The starting design was a 92-residue minibinder that sat against the endodeoxyribonuclease RusA, mainly by way of a helix and a strand. All structures and binding effects described here came from computational prediction, not from laboratory tests.

Target sequence: MDRMVIHGQCPSKSNSYHVVTLHGHGSLAKRKVLKEYERAFFIQCPLRDRMIQGYFEMHIDVYFTSQSHDLDNTLKIVLDCLQACRVIKNDNRCVKIVARKFIDKADPRIELELREEGV

Starting binder: NQAIVELIRQLALDTLRRLQAEGKSSIDVMLAAMRTADREFRRRVPGDAIDVVIRRRLPPGAEEDEDGQPTDWEVEIEIFPMSGAEARRRRQ

Predicted complex (target, then binder):
Amino acid sequence: MDRMVIHGQCPSKSNSYHVVTLHGHGSLAKRKVLKEYERAFFIQCPLRDRMIQGYFEMHIDVYFTSQSHDLDNTLKIVLDCLQACRVIKNDNRCVKIVARKFIDKADPRIELELREEGV
Amino acid sequence: NQAIVELIRQLALDTLRRLQAEGKSSIDVMLAAMRTADREFRRRVPGDAIDVVIRRRLPPGAEEDEDGQPTDWEVEIEIFPMSGAEARRRRQ
Repeated sequence: MDRMVIHGQCPSKSNSYHVVTLHGHGSLAKRKVLKEYERAFFIQCPLRDRMIQGYFEMHIDVYFTSQSHDLDNTLKIVLDCLQACRVIKNDNRCVKIVARKFIDKADPRIELELREEGV
Repeated sequence: NQAIVELIRQLALDTLRRLQAEGKSSIDVMLAAMRTADREFRRRVPGDAIDVVIRRRLPPGAEEDEDGQPTDWEVEIEIFPMSGAEARRRRQ
């Protein structure tokens, strides 16, 4: 069983391209927000290079700053990050997703557990 | 609220089946179904959170296609509403 916590607000993928200027204060350049999240994910990830090759389950609690954020986009970004960090070989081996959505304005984050499965 | 959960489950399954018929990848199909469940729940029960479980199972002896995608998936969707107060309590 592999478990980790990644702090930071995962940006909306559709909003990252042009939204940074429209959202104003605290935001970086539009595409920068996603790249900075991905970099922070890499730095924080304790499971880098675990290279899970088989089938796995993803159990994830997502803490957003508001209820307006889409769960599915966050999950896709997380799976992409896991693959880029060589935690998993390929996200197409994800056979179960258990996702819960929470609000925590002070500490937006994900709490993530990967479970390998024999299928 | 069981009727609402069952309706949302059926809507998520409809989305999943449509995208499978369009040839979308298994992970994209799962995420789209999860998006449907999240959005439909939020519309009907504003202020509450949702737990969504989407599972696909590979039956014994299942094969992969030429792109490495499994061809025989069983799909299971479970949806559990969670009050906004309960979701905020997890922070503590």

The binder's second helix lay along the target helix bearing L71, D72 and L75. Its first strand paired with the target strand at I97 and A99, and its tail reached target F102. Every change below was made in the binder, on the working design: the best version up to that point.

## Step 1: R35P, D51R, R90V, R91Y

R35 had touched target D72, and D51 target R100. R90 had formed a salt bridge with target D61 near R100 and F102, while R91 met target D104. For this variant, expected binding was far weaker than the working design's. It could not be placed reliably. Proline may have disrupted the helix, or R51 repelled target R100, but no change was isolated.

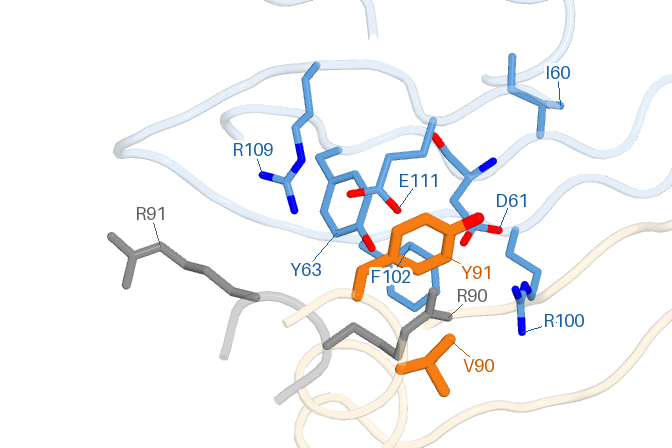
R91Y and R90V laid onto the earlier pose, with old side chains gray, new ones orange, and target residues including D61, R100 and F102 blue. Each close-up shows one of several predicted models, with close polar atoms joined by dashes; a bond that most other predictions lack is treated as absent in the text.

## Step 2: D38A

In the second helix, D38 had paired with target K101 and hydrogen-bonded to the backbone of target L71. Relative to the working design, D38A was predicted to bind worse. Its placement became uncertain. Alanine can make neither interaction, which probably outweighed any relief of repulsion from nearby target D70.

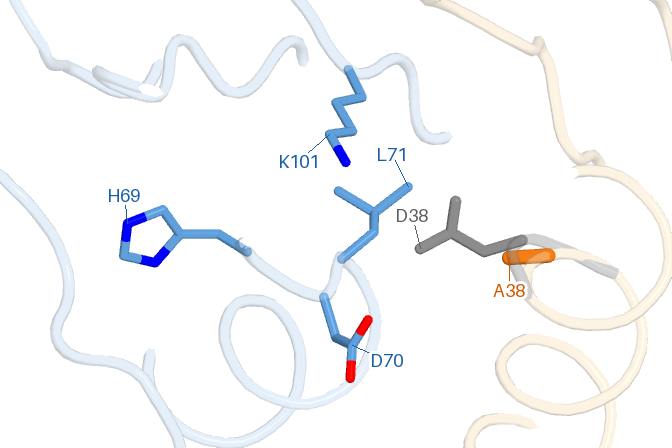
D38A with target D70, L71 and K101.

## Step 3: M30D, G47Y, E64Q, R88L

M30 had rested on target K96 and I97, G47 had grazed target Q67, and E64 had bonded to target Y55 and R93. R88 had no lasting partner. The prediction for this variant: about the same binding. D30 only brushed target I97 and Q64 disengaged, but Y47 made a backbone hydrogen bond to target Q67 and R35 gained a salt bridge with target D72. Gains may have offset losses, and the changes were not kept.

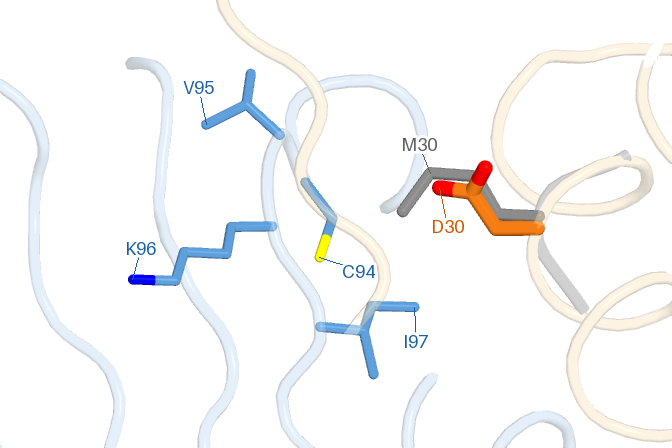
M30D with target K96 and I97.

## Step 4: M34W

Midway along the second helix, M34 had nestled among target L71, L75, I97 and A99. The computed effect of M34W on binding, judged against the working design, was a reduction. No dependable pose emerged. This hydrophobic hollow probably suited flexible methionine better than a large, rigid ring.

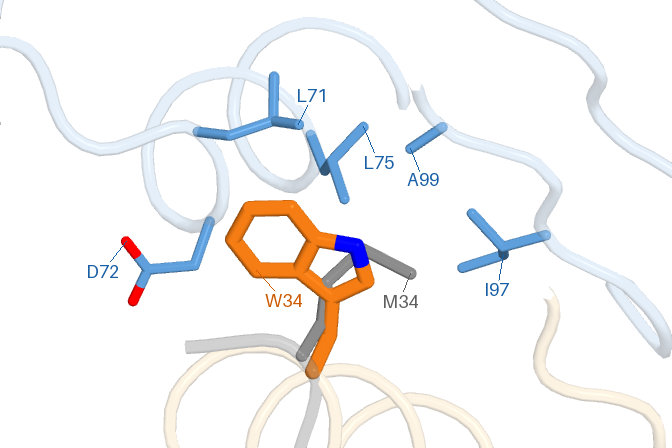
M34W with target L71, L75, I97 and A99.

## Step 5: R42Y

Farther along that helix, R42 had bonded to the target backbone at Q67 and S68 and paired with target D70. With R42Y in the binder, predicted binding was on par with the working design's. Tyrosine simply leaned on target Q67. Arginine's bonds may have been offset by repulsion from nearby target K101. R42 stayed.

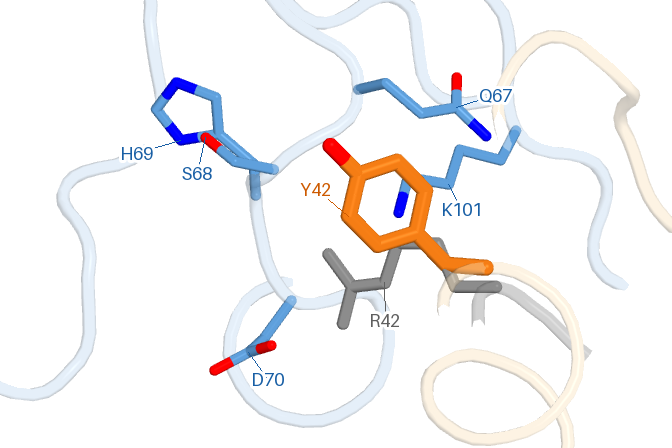
R42Y with target Q67, S68 and D70.

## Step 6: V52W

In the first strand, V52 had paired backbone to backbone with target A99. When V52W was introduced, modelled binding stayed about the same. The pairing survived, presumably because it needed no particular side chain. Tryptophan reached target L71, while R39 lost its bridge to target D70 and R42 its bond to target S68. The starting design remained the working design.

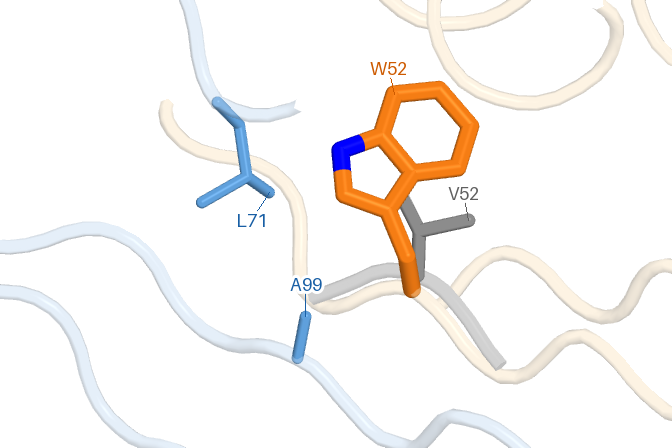
V52W with target L71 and A99.

## Step 7: R90L

In the tail, R90 had bridged to target D61 and touched F102, close to the target's positive R100. For the R90L variant, expected binding was stronger than the working design's, and the change was carried forward. Leucine held no lasting contact, and R56 lost its bond to target N92. Moving a positive charge away from target R100 may have helped, though no new contact explained the gain.

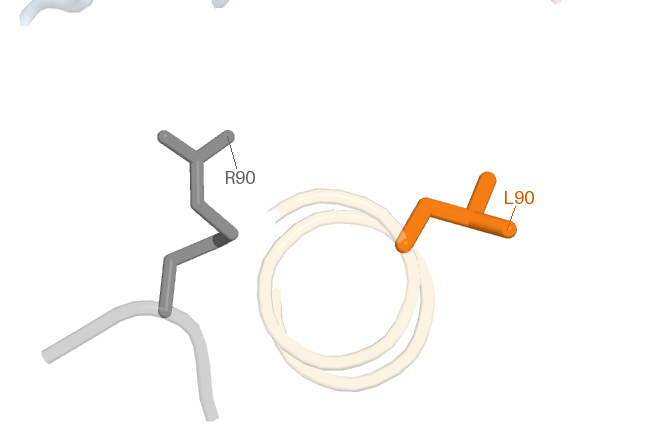
R90L, with the old binder laid onto the new pose.

## Step 8: S26A, I27V, L31G, L58R

I27 had sat against target L79, D91, N92 and C94, and L31 against target L75 and K76. S26 had skimmed target N92, and L58 was by now free of the target. Relative to the working design, this variant was predicted to bind far worse. Its position was unresolved. Shrinking I27 and L31 plausibly removed hydrophobic packing, and glycine can loosen a helix, but individual effects could not be separated.

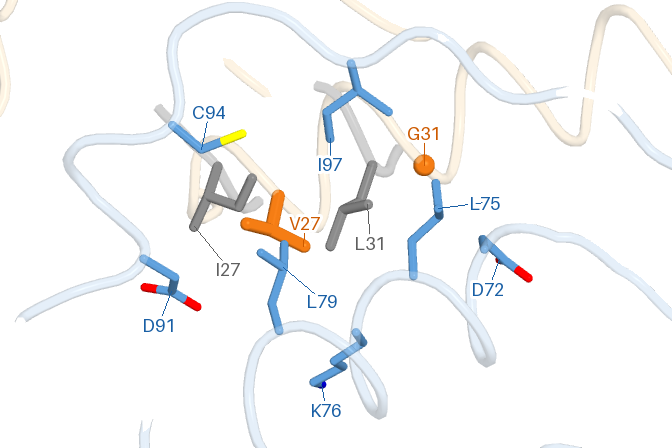
I27V and L31G with target L75, K76, L79 and C94.

## Step 9: R42A

R42 had been bonding to target D70 and to the target backbone from Q67 to H69. The computed verdict on R42A: binding much as before. Alanine lost touch with the target, while R56 regained its bond to target N92. Despite its many partners, arginine apparently contributed little overall. The working design was unchanged.

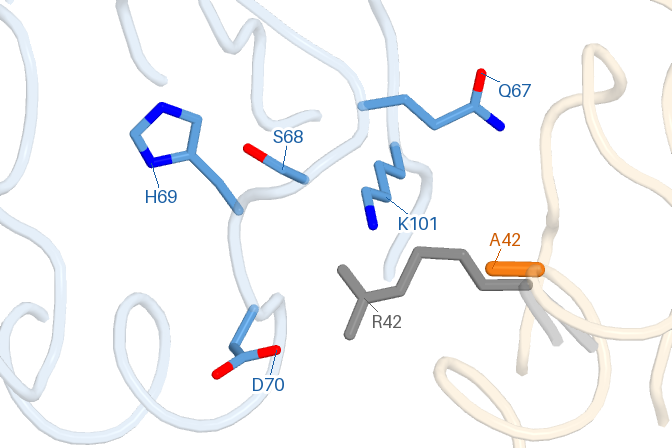
R42A with target Q67, S68, H69 and D70.

## Step 10: R35Q

In the second helix, R35 had formed a salt bridge with target D72. Judged against the working design, the predicted effect of R35Q was reduced binding. Glutamine still touched that aspartate but could not pair charges with it. M34 also slipped from target L71 and A99, and D38 lost its bond to target L71, suggesting that the bridge helped seat the helix.

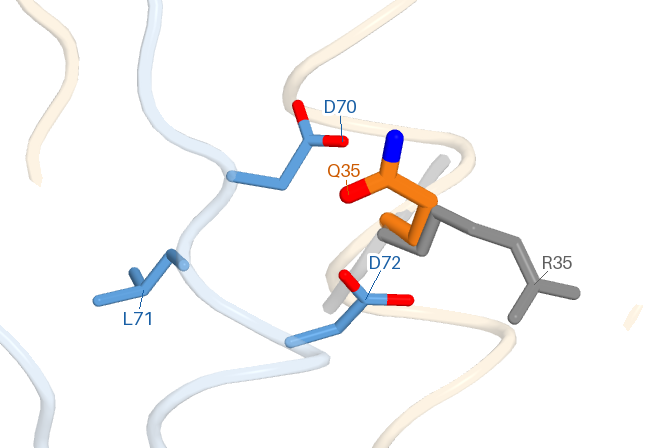
R35Q with target D70, L71 and D72.

## Step 11: R42M

This change again replaced the arginine bonded to the target's Q67 to D70 loop. With R42M, the binder was modelled as on par with the working design, and the change was dropped. Methionine rested against target Q67. As with tyrosine and alanine, the position seemed not to need a charge.

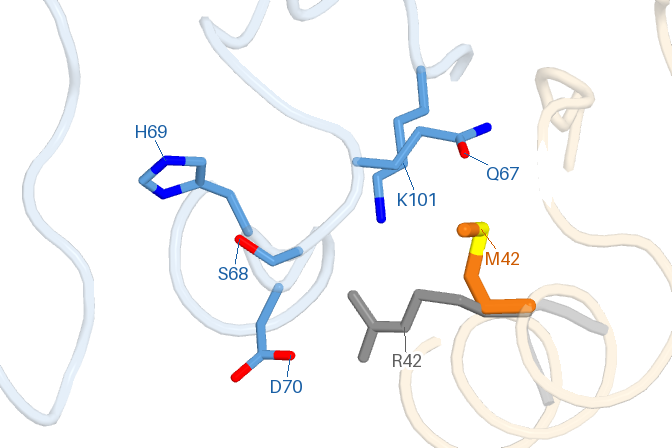
R42M with target Q67, D70 and K101.

## Step 12: D28W

Early in the second helix, D28 had made only glancing contact with target K76. When D28W was introduced, predicted binding weakened. Tryptophan found no stable partner. The contacts explained little, though an acid near that lysine may have offered an attraction that a bulky, neutral ring could not.

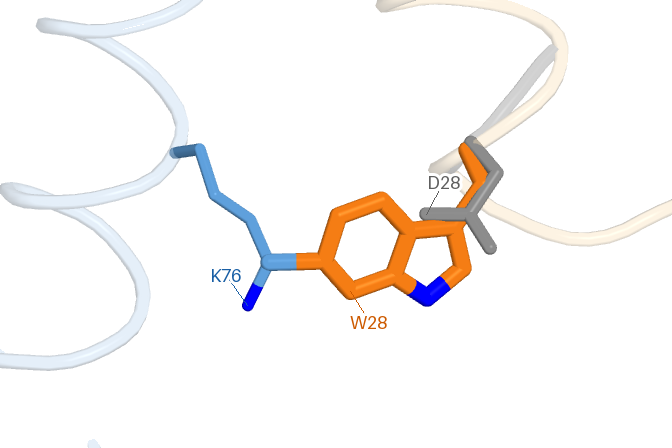
D28W with target K76.

## Step 13: A49Q

In the first strand, A49 had lightly touched target K101. For the A49Q variant, expected binding matched the working design's. Glutamine hydrogen-bonded to target Q67, perhaps merely replacing bonds to water. It was not carried forward.

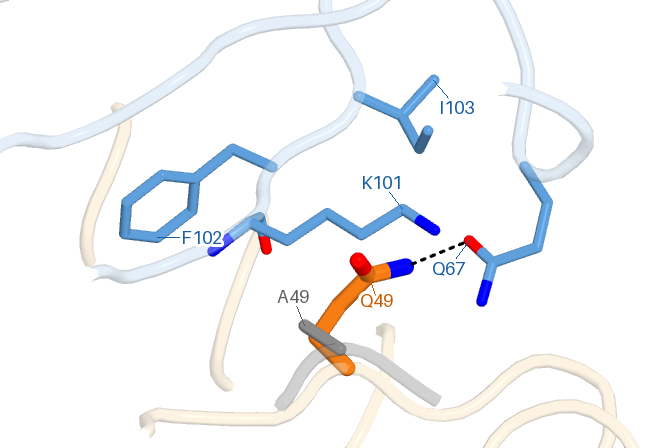
A49Q with target Q67 and K101.

## Step 14: R39P, L58P, P70K, R91K

R39 had paired with target D70, P70 had met target Y55, and R91 had lain against target F102. L58 had no regular partner. Relative to the working design, the combination was predicted to bind much worse. No trustworthy placement was found. Proline within the second helix was a reasonable suspect, since it interrupts backbone hydrogen bonding, but it was not tested alone.

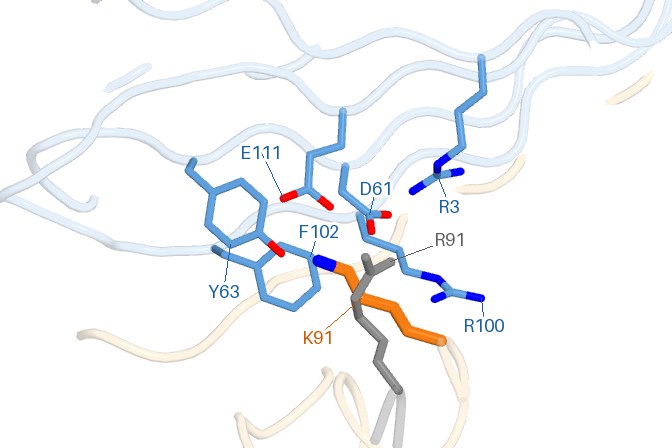
R91K laid onto the earlier pose, with target D61, R100 and F102.

## Step 15: D51E

In the first strand, D51 had rested against target R100. The prediction for D51E: far better binding, making this the working design. Glutamate touched target V98 as well as R100, D38 settled against target K101, and R56 recovered its bond to target N92. The extra methylene probably improved the fit across the target strand while keeping a negative charge beside the arginine.

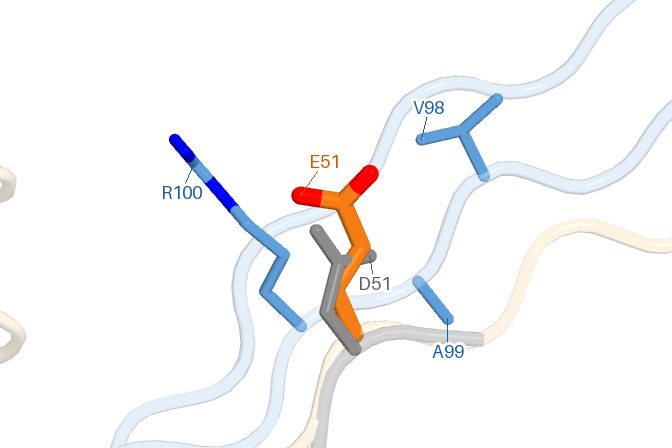
D51E with target V98, A99 and R100.

## Step 16: D28E, M30R, V45A, W73Y

D28 had by now formed a salt bridge with target K76. M30 had touched target K96 and I97, W73 had touched target V95, and V45 had no consistent contact. The computed effect on binding, judged against the working design, was neutral. E28 and Y73 disengaged, and R30 bonded to the backbone of target C94 as R56 lost its own bond there. Some packing by I27 and M34 also went. The trades may have balanced, and the set was not kept.

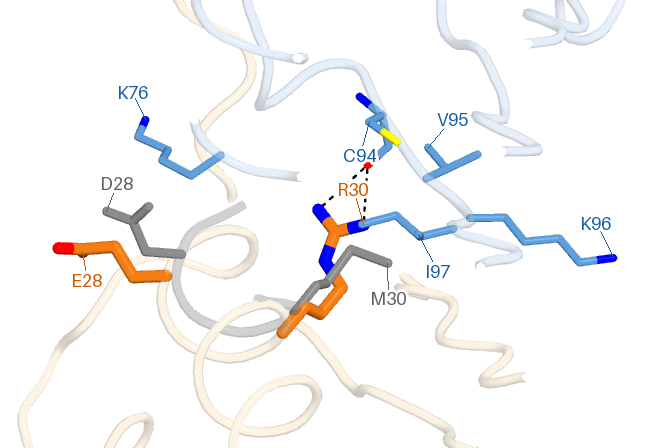
M30R and D28E with target K76, C94, K96 and I97.

## Step 17: I77V

In the second strand, I77 had made no sustained contact with the target. With I77V, predicted binding was level with the working design's. Valine made none either, so trimming this side chain probably left the interface undisturbed. I77 was retained.

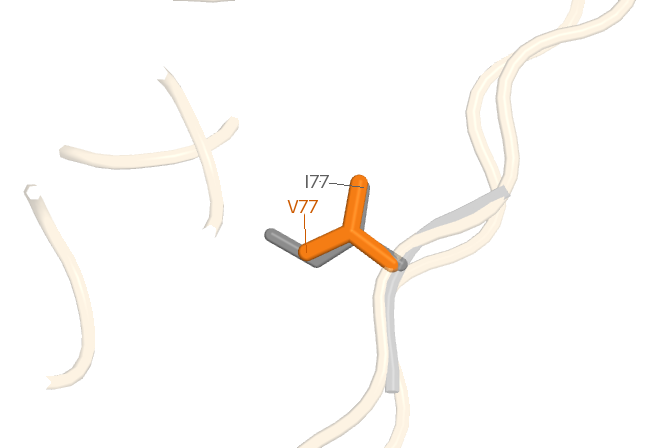
I77V in the binder.

## Step 18: L16A, A49S, W73Y, L90R

A49 had leaned on target F102, W73 on target V95, and L90 faintly on target R100. L16, in the first helix, had not engaged the target. When these changes were introduced, modelled binding improved, and all were kept.

S49 hydrogen-bonded to the backbone of target K101, A87 and R88 engaged target I103, and E64 bridged to target R93, although D38, R42 and R56 shed some contacts. A16 and Y73 had no lasting partners. The restored R90 only grazed target R109, so it may have escaped its earlier repulsion from target R100. The added backbone bonding plausibly helped, but no single change could take the credit.

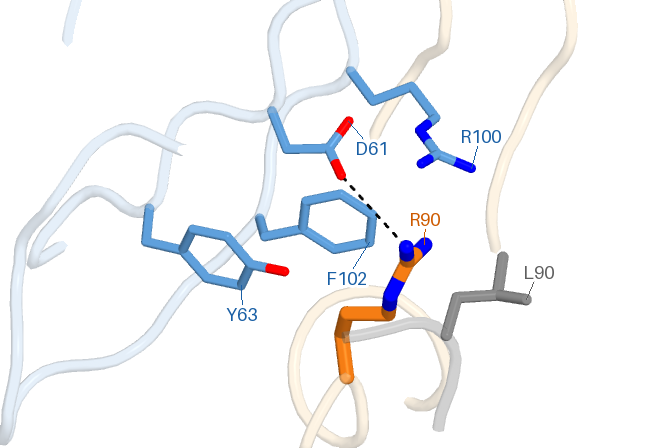
L90R, with the old binder laid onto the new pose, and target D61, Y63, R100 and F102.

## The final design and its interface

The best design overall differed from the start by L16A, A49S, D51E and W73Y, with position 90 back at arginine. It was predicted to bind far better than the start, through a confidently modelled interface.

Final binder: NQAIVELIRQLALDTARRLQAEGKSSIDVMLAAMRTADREFRRRVPGDSIEVVIRRRLPPGAEEDEDGQPTDYEVEIEIFPMSGAEARRRRQ

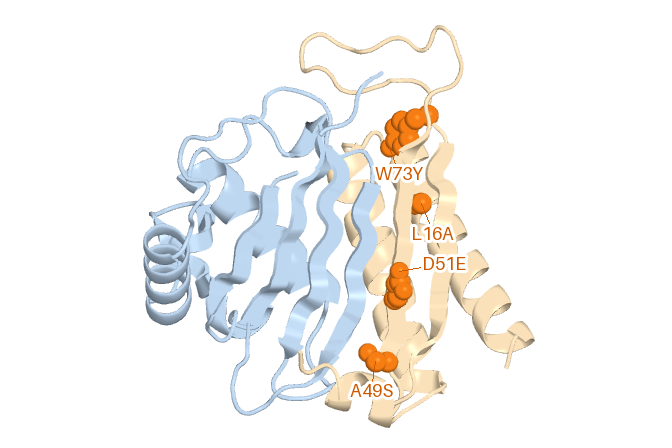
The whole final complex, with the target pale blue, the binder pale orange, and side chains that differ from the start as orange spheres.

The predictions favored a binder helix with a hydrophobic face bordered by complementary charges. Single changes supported flexible M34 in the hollow around target L71 and L75, positive R35 against target D72, and acidic D38 between target K101 and the L71 backbone. Full-sized aliphatic side chains at binder positions 27 and 31 also seemed useful, though that evidence came from a combined change.

Beside the helix, the favored design paired its strand with the target backbone through I50, V52, I54 and R56. The clearest predicted gain came from glutamate at binder position 51, beside target R100. Binder position 42 accepted varied side chains, 52 tolerated tryptophan, and 30 took either charge in combined changes. The preference at 90 appeared to depend on context.

The predictions argued against tryptophan at binder positions 28 or 34 and against removing the charges at 35 or 38. Less certainly, because these changes never came alone, they also disfavored arginine at 51 and proline or glycine within the interface helix.